Student: The residue that catches my eye is a phenylalanine near the end of the target's chain, with nanobody side chains gathered around it. The target is a DUF1580 domain-containing protein from Planctomycetaceae, possibly just one domain of it.

Target sequence: MINLKTETLLTLREATERVPGSPHVSTLHRWVKHGLKGIRLESCLVGGRRVTSVEAVGRFSHAITEKVDQRLSATTNDASASFDEVAAELVRAGL

Starting nanobody: QVQLVESGGGLVQAGGSLRLSCAASGRTFSVMLMGWFRQAPGKERESVAAITASGTRTHYADSVKGRFTISRDNSKNTVYLQMNSLKPEDTAVYYCAAAFFAYGTEPKYYHYWGQGTQVTVSS

Structure prediction before any mutation:
Amino acid sequence: MINLKTETLLTLREATERVPGSPHVSTLHRWVKHGLKGIRLESCLVGGRRVTSVEAVGRFSHAITEKVDQRLSATTNDASASFDEVAAELVRAGL
Amino acid sequence: QVQLVESGGGLVQAGGSLRLSCAASGRTFSVMLMGWFRQAPGKERESVAAITASGTRTHYADSVKGRFTISRDNSKNTVYLQMNSLKPEDTAVYYCAAAFFAYGTEPKYYHYWGQGTQVTVSS
């Protein structure tokens, strides 16, 4: 849940700049509406505009990364899958 | 906004050890990828180490593997770099940096940077 008093609000277009692959804003709309790997990008309406936050982008990134890590560790039987392996999987997922 | 302040730099003899700390402000530390970078005079800034938000995964530059250890304490909003077996080629300004996604070691992926702390290793 975005805390409007404490979090730094971003439009979805501004949030694209915080994602290394620089996805099109429509991708972030899809993350809000449908999610990625079962995790939705948190958003809310402020004055009729859909916004997210710096903190919400962080929570989304963290949750996706942990989910990818858990899957790679279980699939490869490798509890120490490398940073690059996780990064490559995130790129394949559209991050 | 996140503000990052490094400490612990200084002059040390080759073979010695030093521990850098980076104190972070703001509400996002616990969900951010944290990294240490360094820049020697006349060289480009390079990745030294990175640690995921949970602390479960780390990355090290080949030149520091086995000698440097990155860690974090989310309750204190602090990331550390333990530097052992220091060499003169480790001499640089060391920077703490933060990013939202747990991948990428290139400086362009990091949104927040500290001012840096000087580490000088004498022979």

Where does that ring fit in?

Tutor: It is the target's Phe83, numbering each chain sequentially rather than by an antibody scheme. The nanobody's Leu33, Ala50, Thr52 and His59 lie against it, while its CDR3 reaches the target's Pro20, Leu90 and Leu95. All structures and binding outcomes here are computational predictions from modelled interfaces, not measurements. Each mutant is made from the incumbent, the best design so far, and compared with it.

Student: Is the mutant with R57L in CDR2 and A102M in CDR3 predicted to bind less well than the starting design?

Tutor: No, better binding is predicted, and it becomes the incumbent. Leu57 gives up arginine's salt bridge to the target's Asp69 but packs against its Phe83 and Val86. Where alanine only grazed the target, Met102 reaches Phe83, Val86, Ala87 and Leu90. Covering this greasy patch plausibly helps, though neither swap can be credited alone.

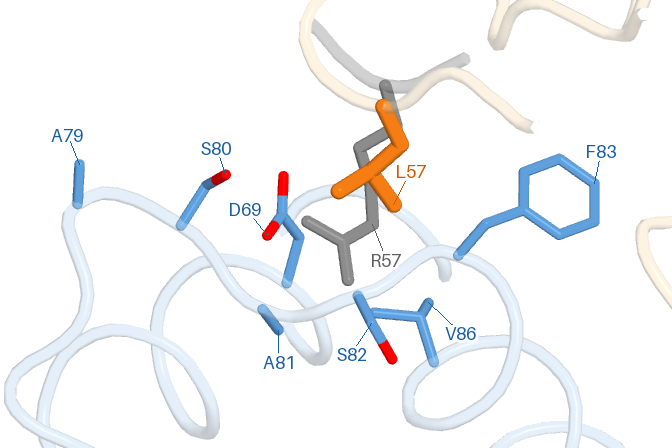
R57L beside the target's Asp69, Phe83 and Val86, with the old side chain gray, the new one orange and target residues blue. Each close-up shows one of several predicted models, with close polar atoms joined by dashes; the text counts only contacts that most of the models share.

Student: Is F101V, in CDR3, likely to strengthen binding?

Tutor: No, it is predicted to weaken it, so Phe101 stays. The ring touches the target's Arg18, Val19, Pro20, Val57, Ser61 and Leu95. Valine yields no reliable model of the complex, but is presumably too short to span that surface.

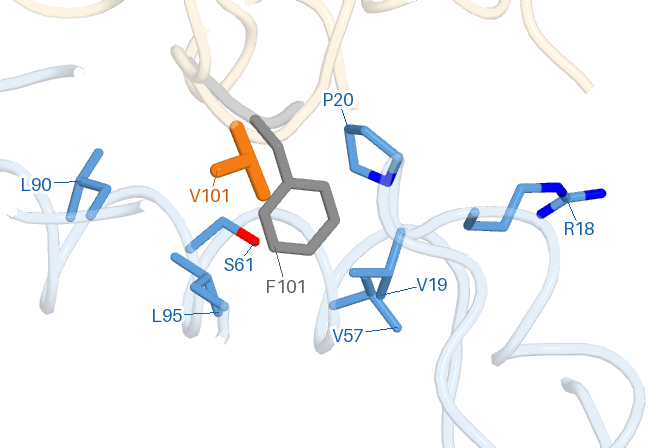
F101V among the target's Arg18, Val19, Pro20, Val57, Ser61 and Leu95.

Student: Is L33P, in CDR1, tolerated without loss of predicted affinity?

Tutor: No, a large loss is predicted. Leu33 rests on the target's Phe83, and with proline the binder cannot be placed with confidence. Proline may both remove that packing and strain the backbone.

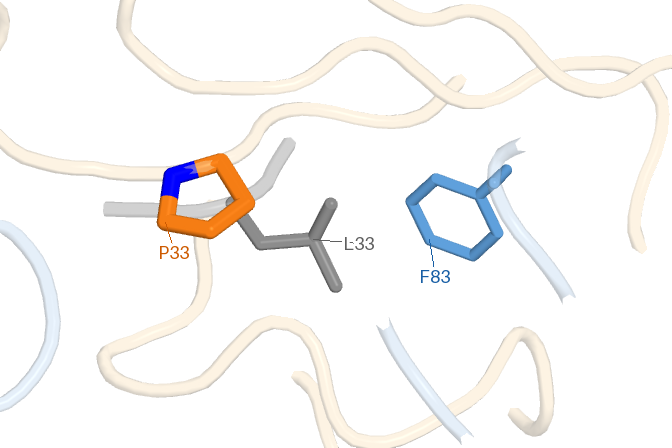
L33P next to the target's Phe83.

Student: Is the mutant with S54F, in CDR2, expected to bind less well than the incumbent?

Tutor: Yes, much weaker binding is expected. Ser54 hydrogen-bonds to the target's Glu66, which phenylalanine's side chain cannot do. A bulky ring may also crowd this polar spot, though the mutant's binding geometry is too uncertain to tell.

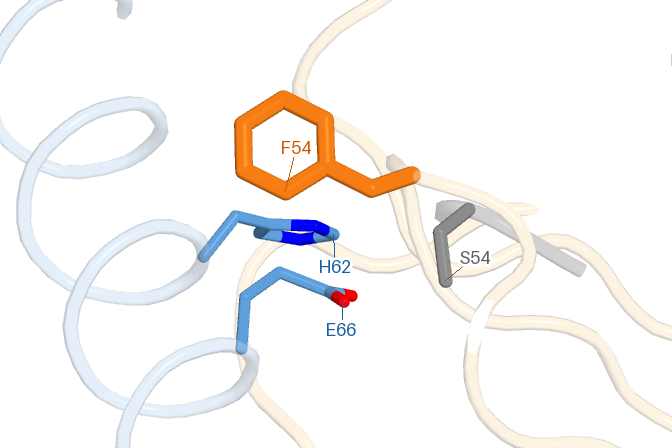
S54F near the target's His62 and Glu66.

Student: Is T56R, also in CDR2, likely to strengthen binding?

Tutor: Yes, stronger binding is predicted, and the swap is kept. Threonine's hydrogen bond to the target's Asp69 becomes a salt bridge with packing, so that acid again has a positive partner. Elsewhere, the binder's Leu57 leaves Asp69 and its Thr105 meets the target's Phe83.

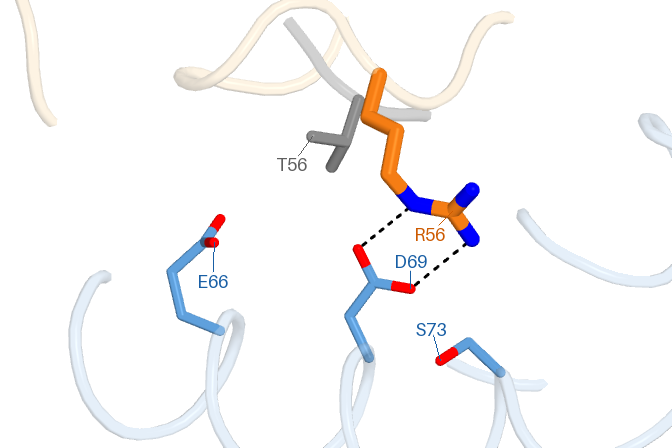
T56R with the target's Glu66, Asp69 and Ser73.

Student: Is M32E, in CDR1, tolerated without loss of predicted affinity?

Tutor: Yes, predicted affinity even improves, giving a new incumbent. Methionine had no stable contact, whereas Glu32 hydrogen-bonds to the target's His62 and packs against His62 and Thr65. That apparently outweighs the like charge of the target's nearby Glu66. The binder's Arg27 also gains a salt bridge to the target's Glu55, which may contribute.

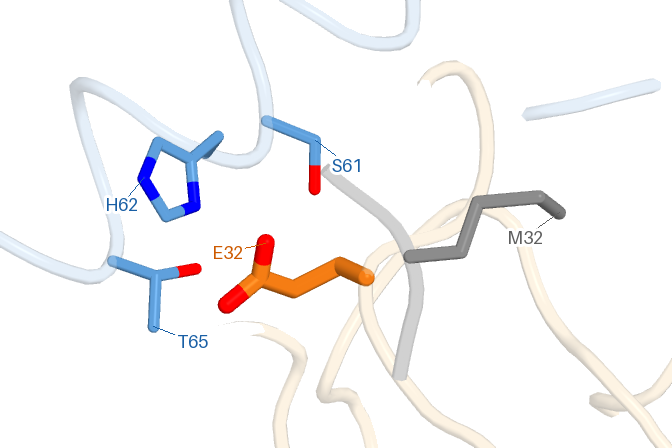
M32E beside the target's Ser61, His62 and Thr65.

Student: Is weaker binding predicted for S30L, in the same loop?

Tutor: Yes, far weaker binding is predicted, and serine stays. Ser30 sits against the target's Val54, but leucine lies against Glu55 instead. The binder's Phe100 and His111 lose the target's Arg18, and its Phe101 loses Phe60. Despite some new contacts elsewhere, the extra bulk seems to unseat the binder.

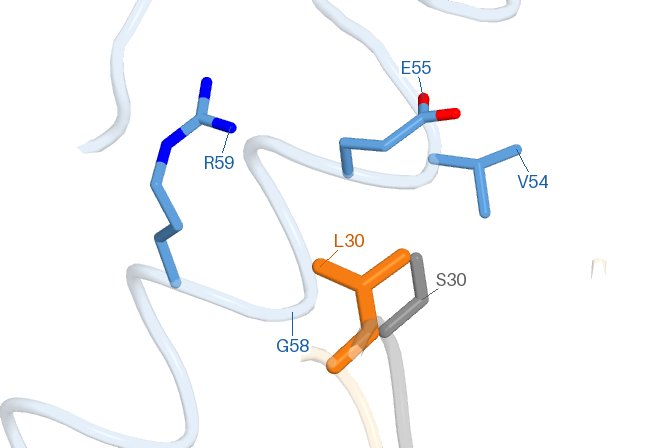
S30L near the target's Val54, Glu55, Gly58 and Arg59.

Student: Is Y103G, in CDR3, likely to strengthen binding?

Tutor: No, it is predicted to weaken it greatly. Tyr103 packs against the target's Pro20 and Val91, while glycine scarcely reaches them or Leu95. Removing the side chain probably leaves this hydrophobic patch uncovered and loosens the loop.

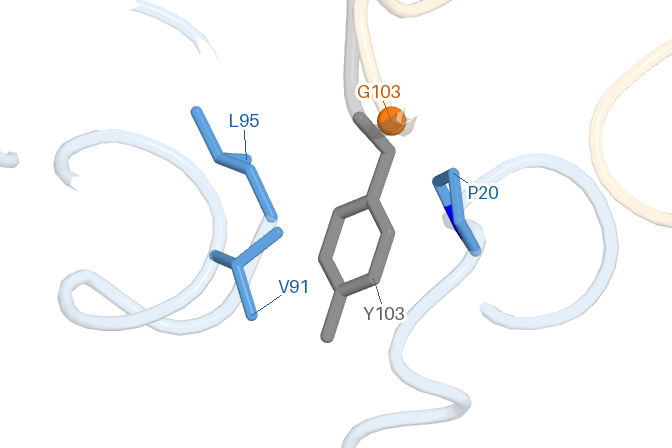
Y103G facing the target's Pro20, Val91 and Leu95.

Student: Is Y103V tolerated without loss of predicted affinity?

Tutor: Yes, and predicted affinity improves greatly, so Val103 joins the incumbent. It keeps the target's Pro20 and Val91 and adds Leu95, although the binder's Arg27 loses its packing on the target's Glu55. Taken with glycine, this suggests the patch needs a nonpolar side chain, and that a compact one fits better than tyrosine.

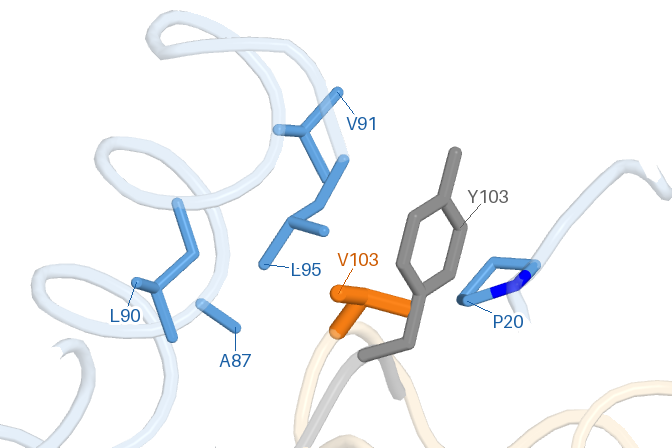
Y103V among the target's Pro20, Ala87, Leu90, Val91 and Leu95.

Student: Is the mutant with both L33F and R56I expected to bind less well than the incumbent?

Tutor: Yes, much weaker binding is expected, and neither swap is kept. Isoleucine cannot reproduce Arg56's salt bridge to the target's Asp69 or its hydrogen bond to the Ala81 backbone. Phe33 may be too large for leucine's place against the target's Phe83. No dependable arrangement emerges, and the blame cannot be divided.

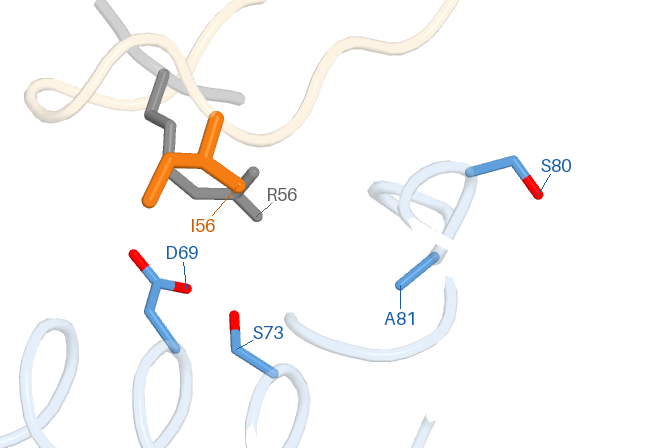
R56I near the target's Asp69, Ser73, Ser80 and Ala81.

Student: Is F100V, in CDR3, likely to strengthen binding?

Tutor: No, weaker binding is predicted, so Phe100 remains. The backbone hydrogen bond to the target's Ser61 survives, but the ring's packing on Arg18 and Val54 goes. A new hydrogen bond from the binder's Tyr112 to that arginine apparently does not compensate.

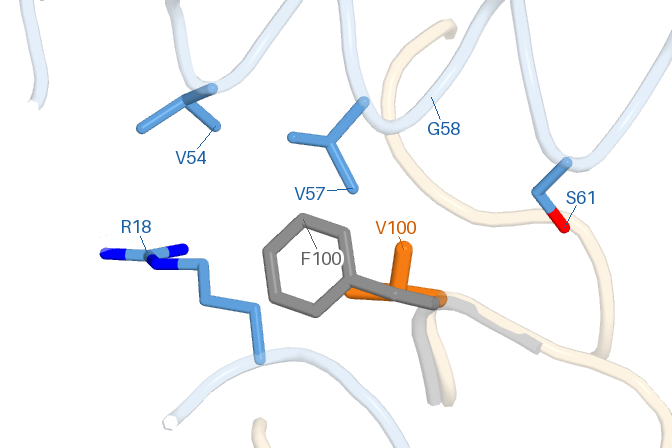
F100V with the target's Arg18, Val54, Val57, Gly58 and Ser61.

Student: Is L57R, restoring the original residue, tolerated without loss of predicted affinity?

Tutor: No, predicted affinity falls sharply. Leu57 covers the target's Phe83 and Val86, and the mutant has no trustworthy docked position. Arg57 once paired with the target's Asp69, but the binder's Arg56 now does that. Adjacent arginines might repel or compete while giving up the hydrophobic contact.

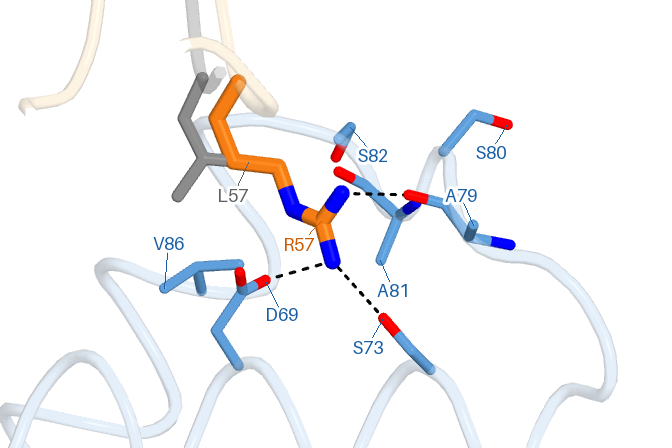
L57R near the target's Asp69, Ala81, Ser82 and Val86.

Student: Is weaker binding predicted for R27N, in CDR1?

Tutor: No, comparable binding is predicted, and the incumbent stands. Arg27 hydrogen-bonds to the backbone of the target's Thr6, while asparagine only brushes Thr8, Val54 and Glu55. That bond seems to add little.

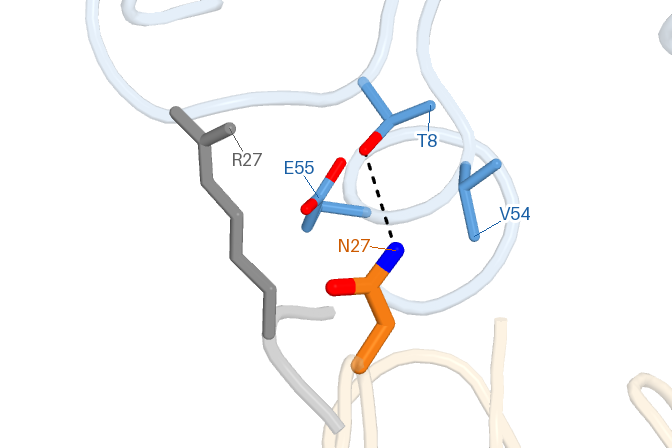
R27N near the target's Thr8, Val54 and Glu55, with the old binder laid onto the new pose.

Student: Is S30A likely to strengthen binding?

Tutor: No, it is predicted to be neutral and is not adopted. Alanine sits against the target's Val54 as serine does, and the binder's Phe29 picks up the target's Glu55. Given the leucine result, small size seems to matter here more than the hydroxyl.

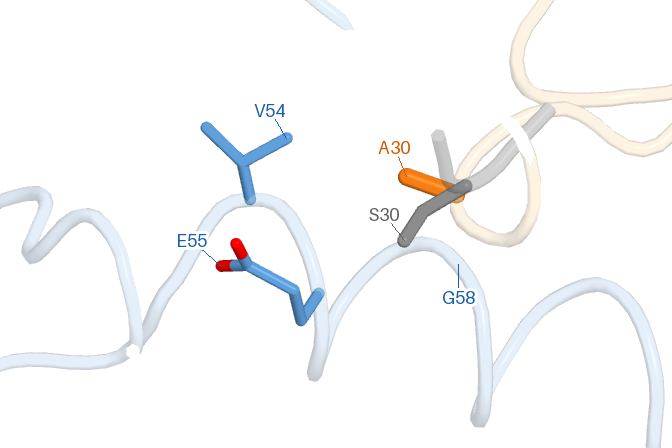
S30A beside the target's Val54, Glu55 and Gly58.

Student: Is L33G tolerated without loss of predicted affinity?

Tutor: No, the computed loss is large. Glycine makes no lasting contact where Leu33 meets the target's Phe83. The binder's Met102 also loses the target's Thr65, and its Val103 loses Val91, so leucine may help support CDR3 as well.

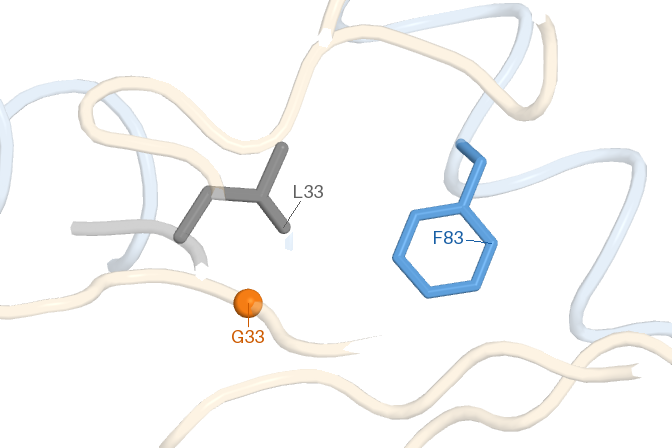
L33G opposite the target's Phe83.

Student: Is the mutant with H59Y in CDR2 and H111N in CDR3 expected to bind less well than the incumbent?

Tutor: No, similar binding is expected, so the incumbent is unchanged. Tyr59 packs against the target's Phe83 as histidine does. Asn111 largely loses histidine's packing on the target's Arg18 and its hydrogen bond to the Glu17 backbone. Both positions may be forgiving, or a gain may mask a loss.

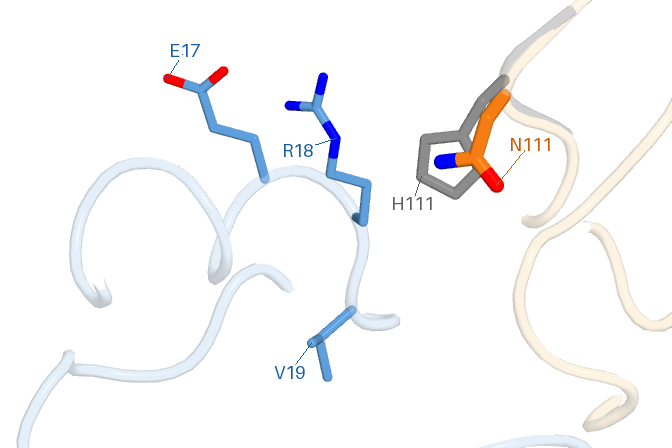
H111N near the target's Glu17, Arg18 and Val19.

Student: Is E32D likely to strengthen binding?

Tutor: No, weaker binding is predicted, and Glu32 stays. Aspartate hydrogen-bonds to the target's Ser61, His62 and Thr65 and avoids the like charge of Glu66, but loses packing on Thr65. Glutamate's longer reach may fit better, though the contacts do not really explain the result.

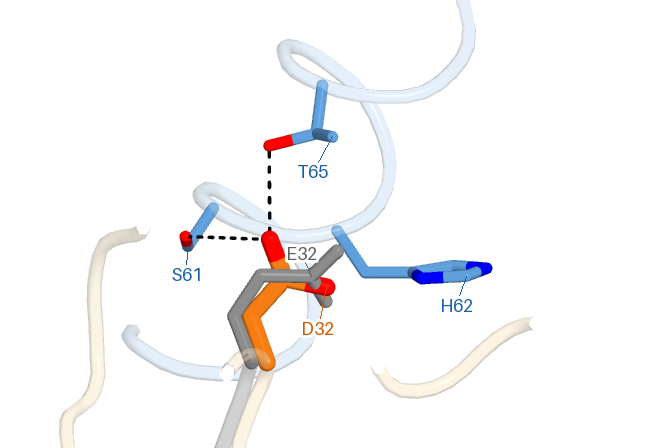
E32D beside the target's Ser61, His62 and Thr65.

Student: Is E32D combined with R56Q tolerated without loss of predicted affinity?

Tutor: No, a large loss is predicted, and both are set aside. Asp32 still hydrogen-bonds to the target's His62 and Thr65, but Gln56 hardly touches Asp69, losing the salt bridge and the bond to the Ala81 backbone. Since E32D alone does less harm, losing Arg56 probably accounts for the extra drop.

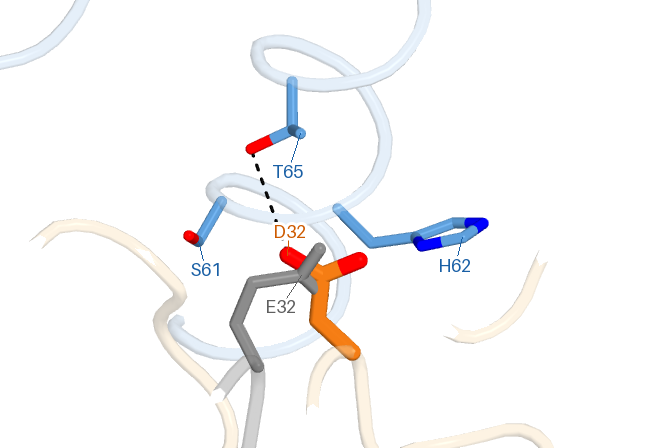
E32D, in the double mutant, with the target's Ser61, His62 and Thr65.

Student: Which design comes out best overall?

Tutor: The one carrying M32E, T56R, R57L, A102M and Y103V. Its modelled interface is confident, and it is predicted to bind far better than the starting nanobody.

Final sequence: QVQLVESGGGLVQAGGSLRLSCAASGRTFSVELMGWFRQAPGKERESVAAITASGRLTHYADSVKGRFTISRDNSKNTVYLQMNSLKPEDTAVYYCAAAFFMVGTEPKYYHYWGQGTQVTVSS

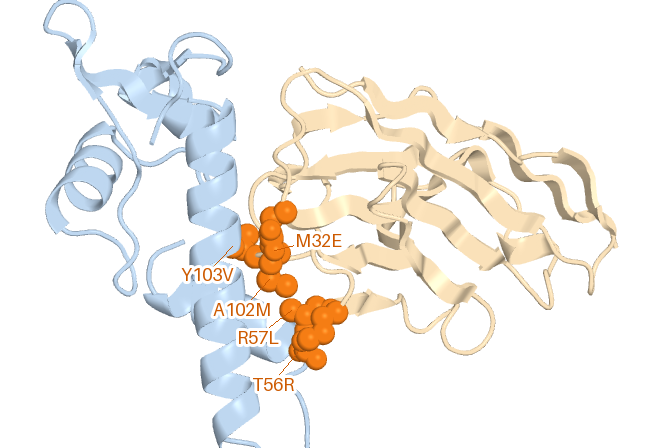
The whole final complex, with the target pale blue, the binder pale orange and the side chains that differ from the start as orange spheres.

Student: So what does this target want from a binder?

Tutor: The predictions favor hydrophobic cover for the target's Phe83 and its neighbors, supplied by the binder's Leu33, Leu57 and Met102, although methionine was never varied alone. They favor phenylalanine over valine at binder positions 100 and 101, and compact valine at 103 against the target's Pro20, Val91 and Leu95. On the polar side, they favor Arg56 for the target's Asp69, Glu32 for its His62 and Ser54 for its Glu66. Binder position 27 looks permissive, as perhaps do 59 and 111, while 30 needs to stay small.

In the binder, the predictions argue against bulk at 30 or 54, glycine at 33 or 103, proline at 33, a shorter acid at 32, losing the positive charge at 56, and a second arginine beside it at 57.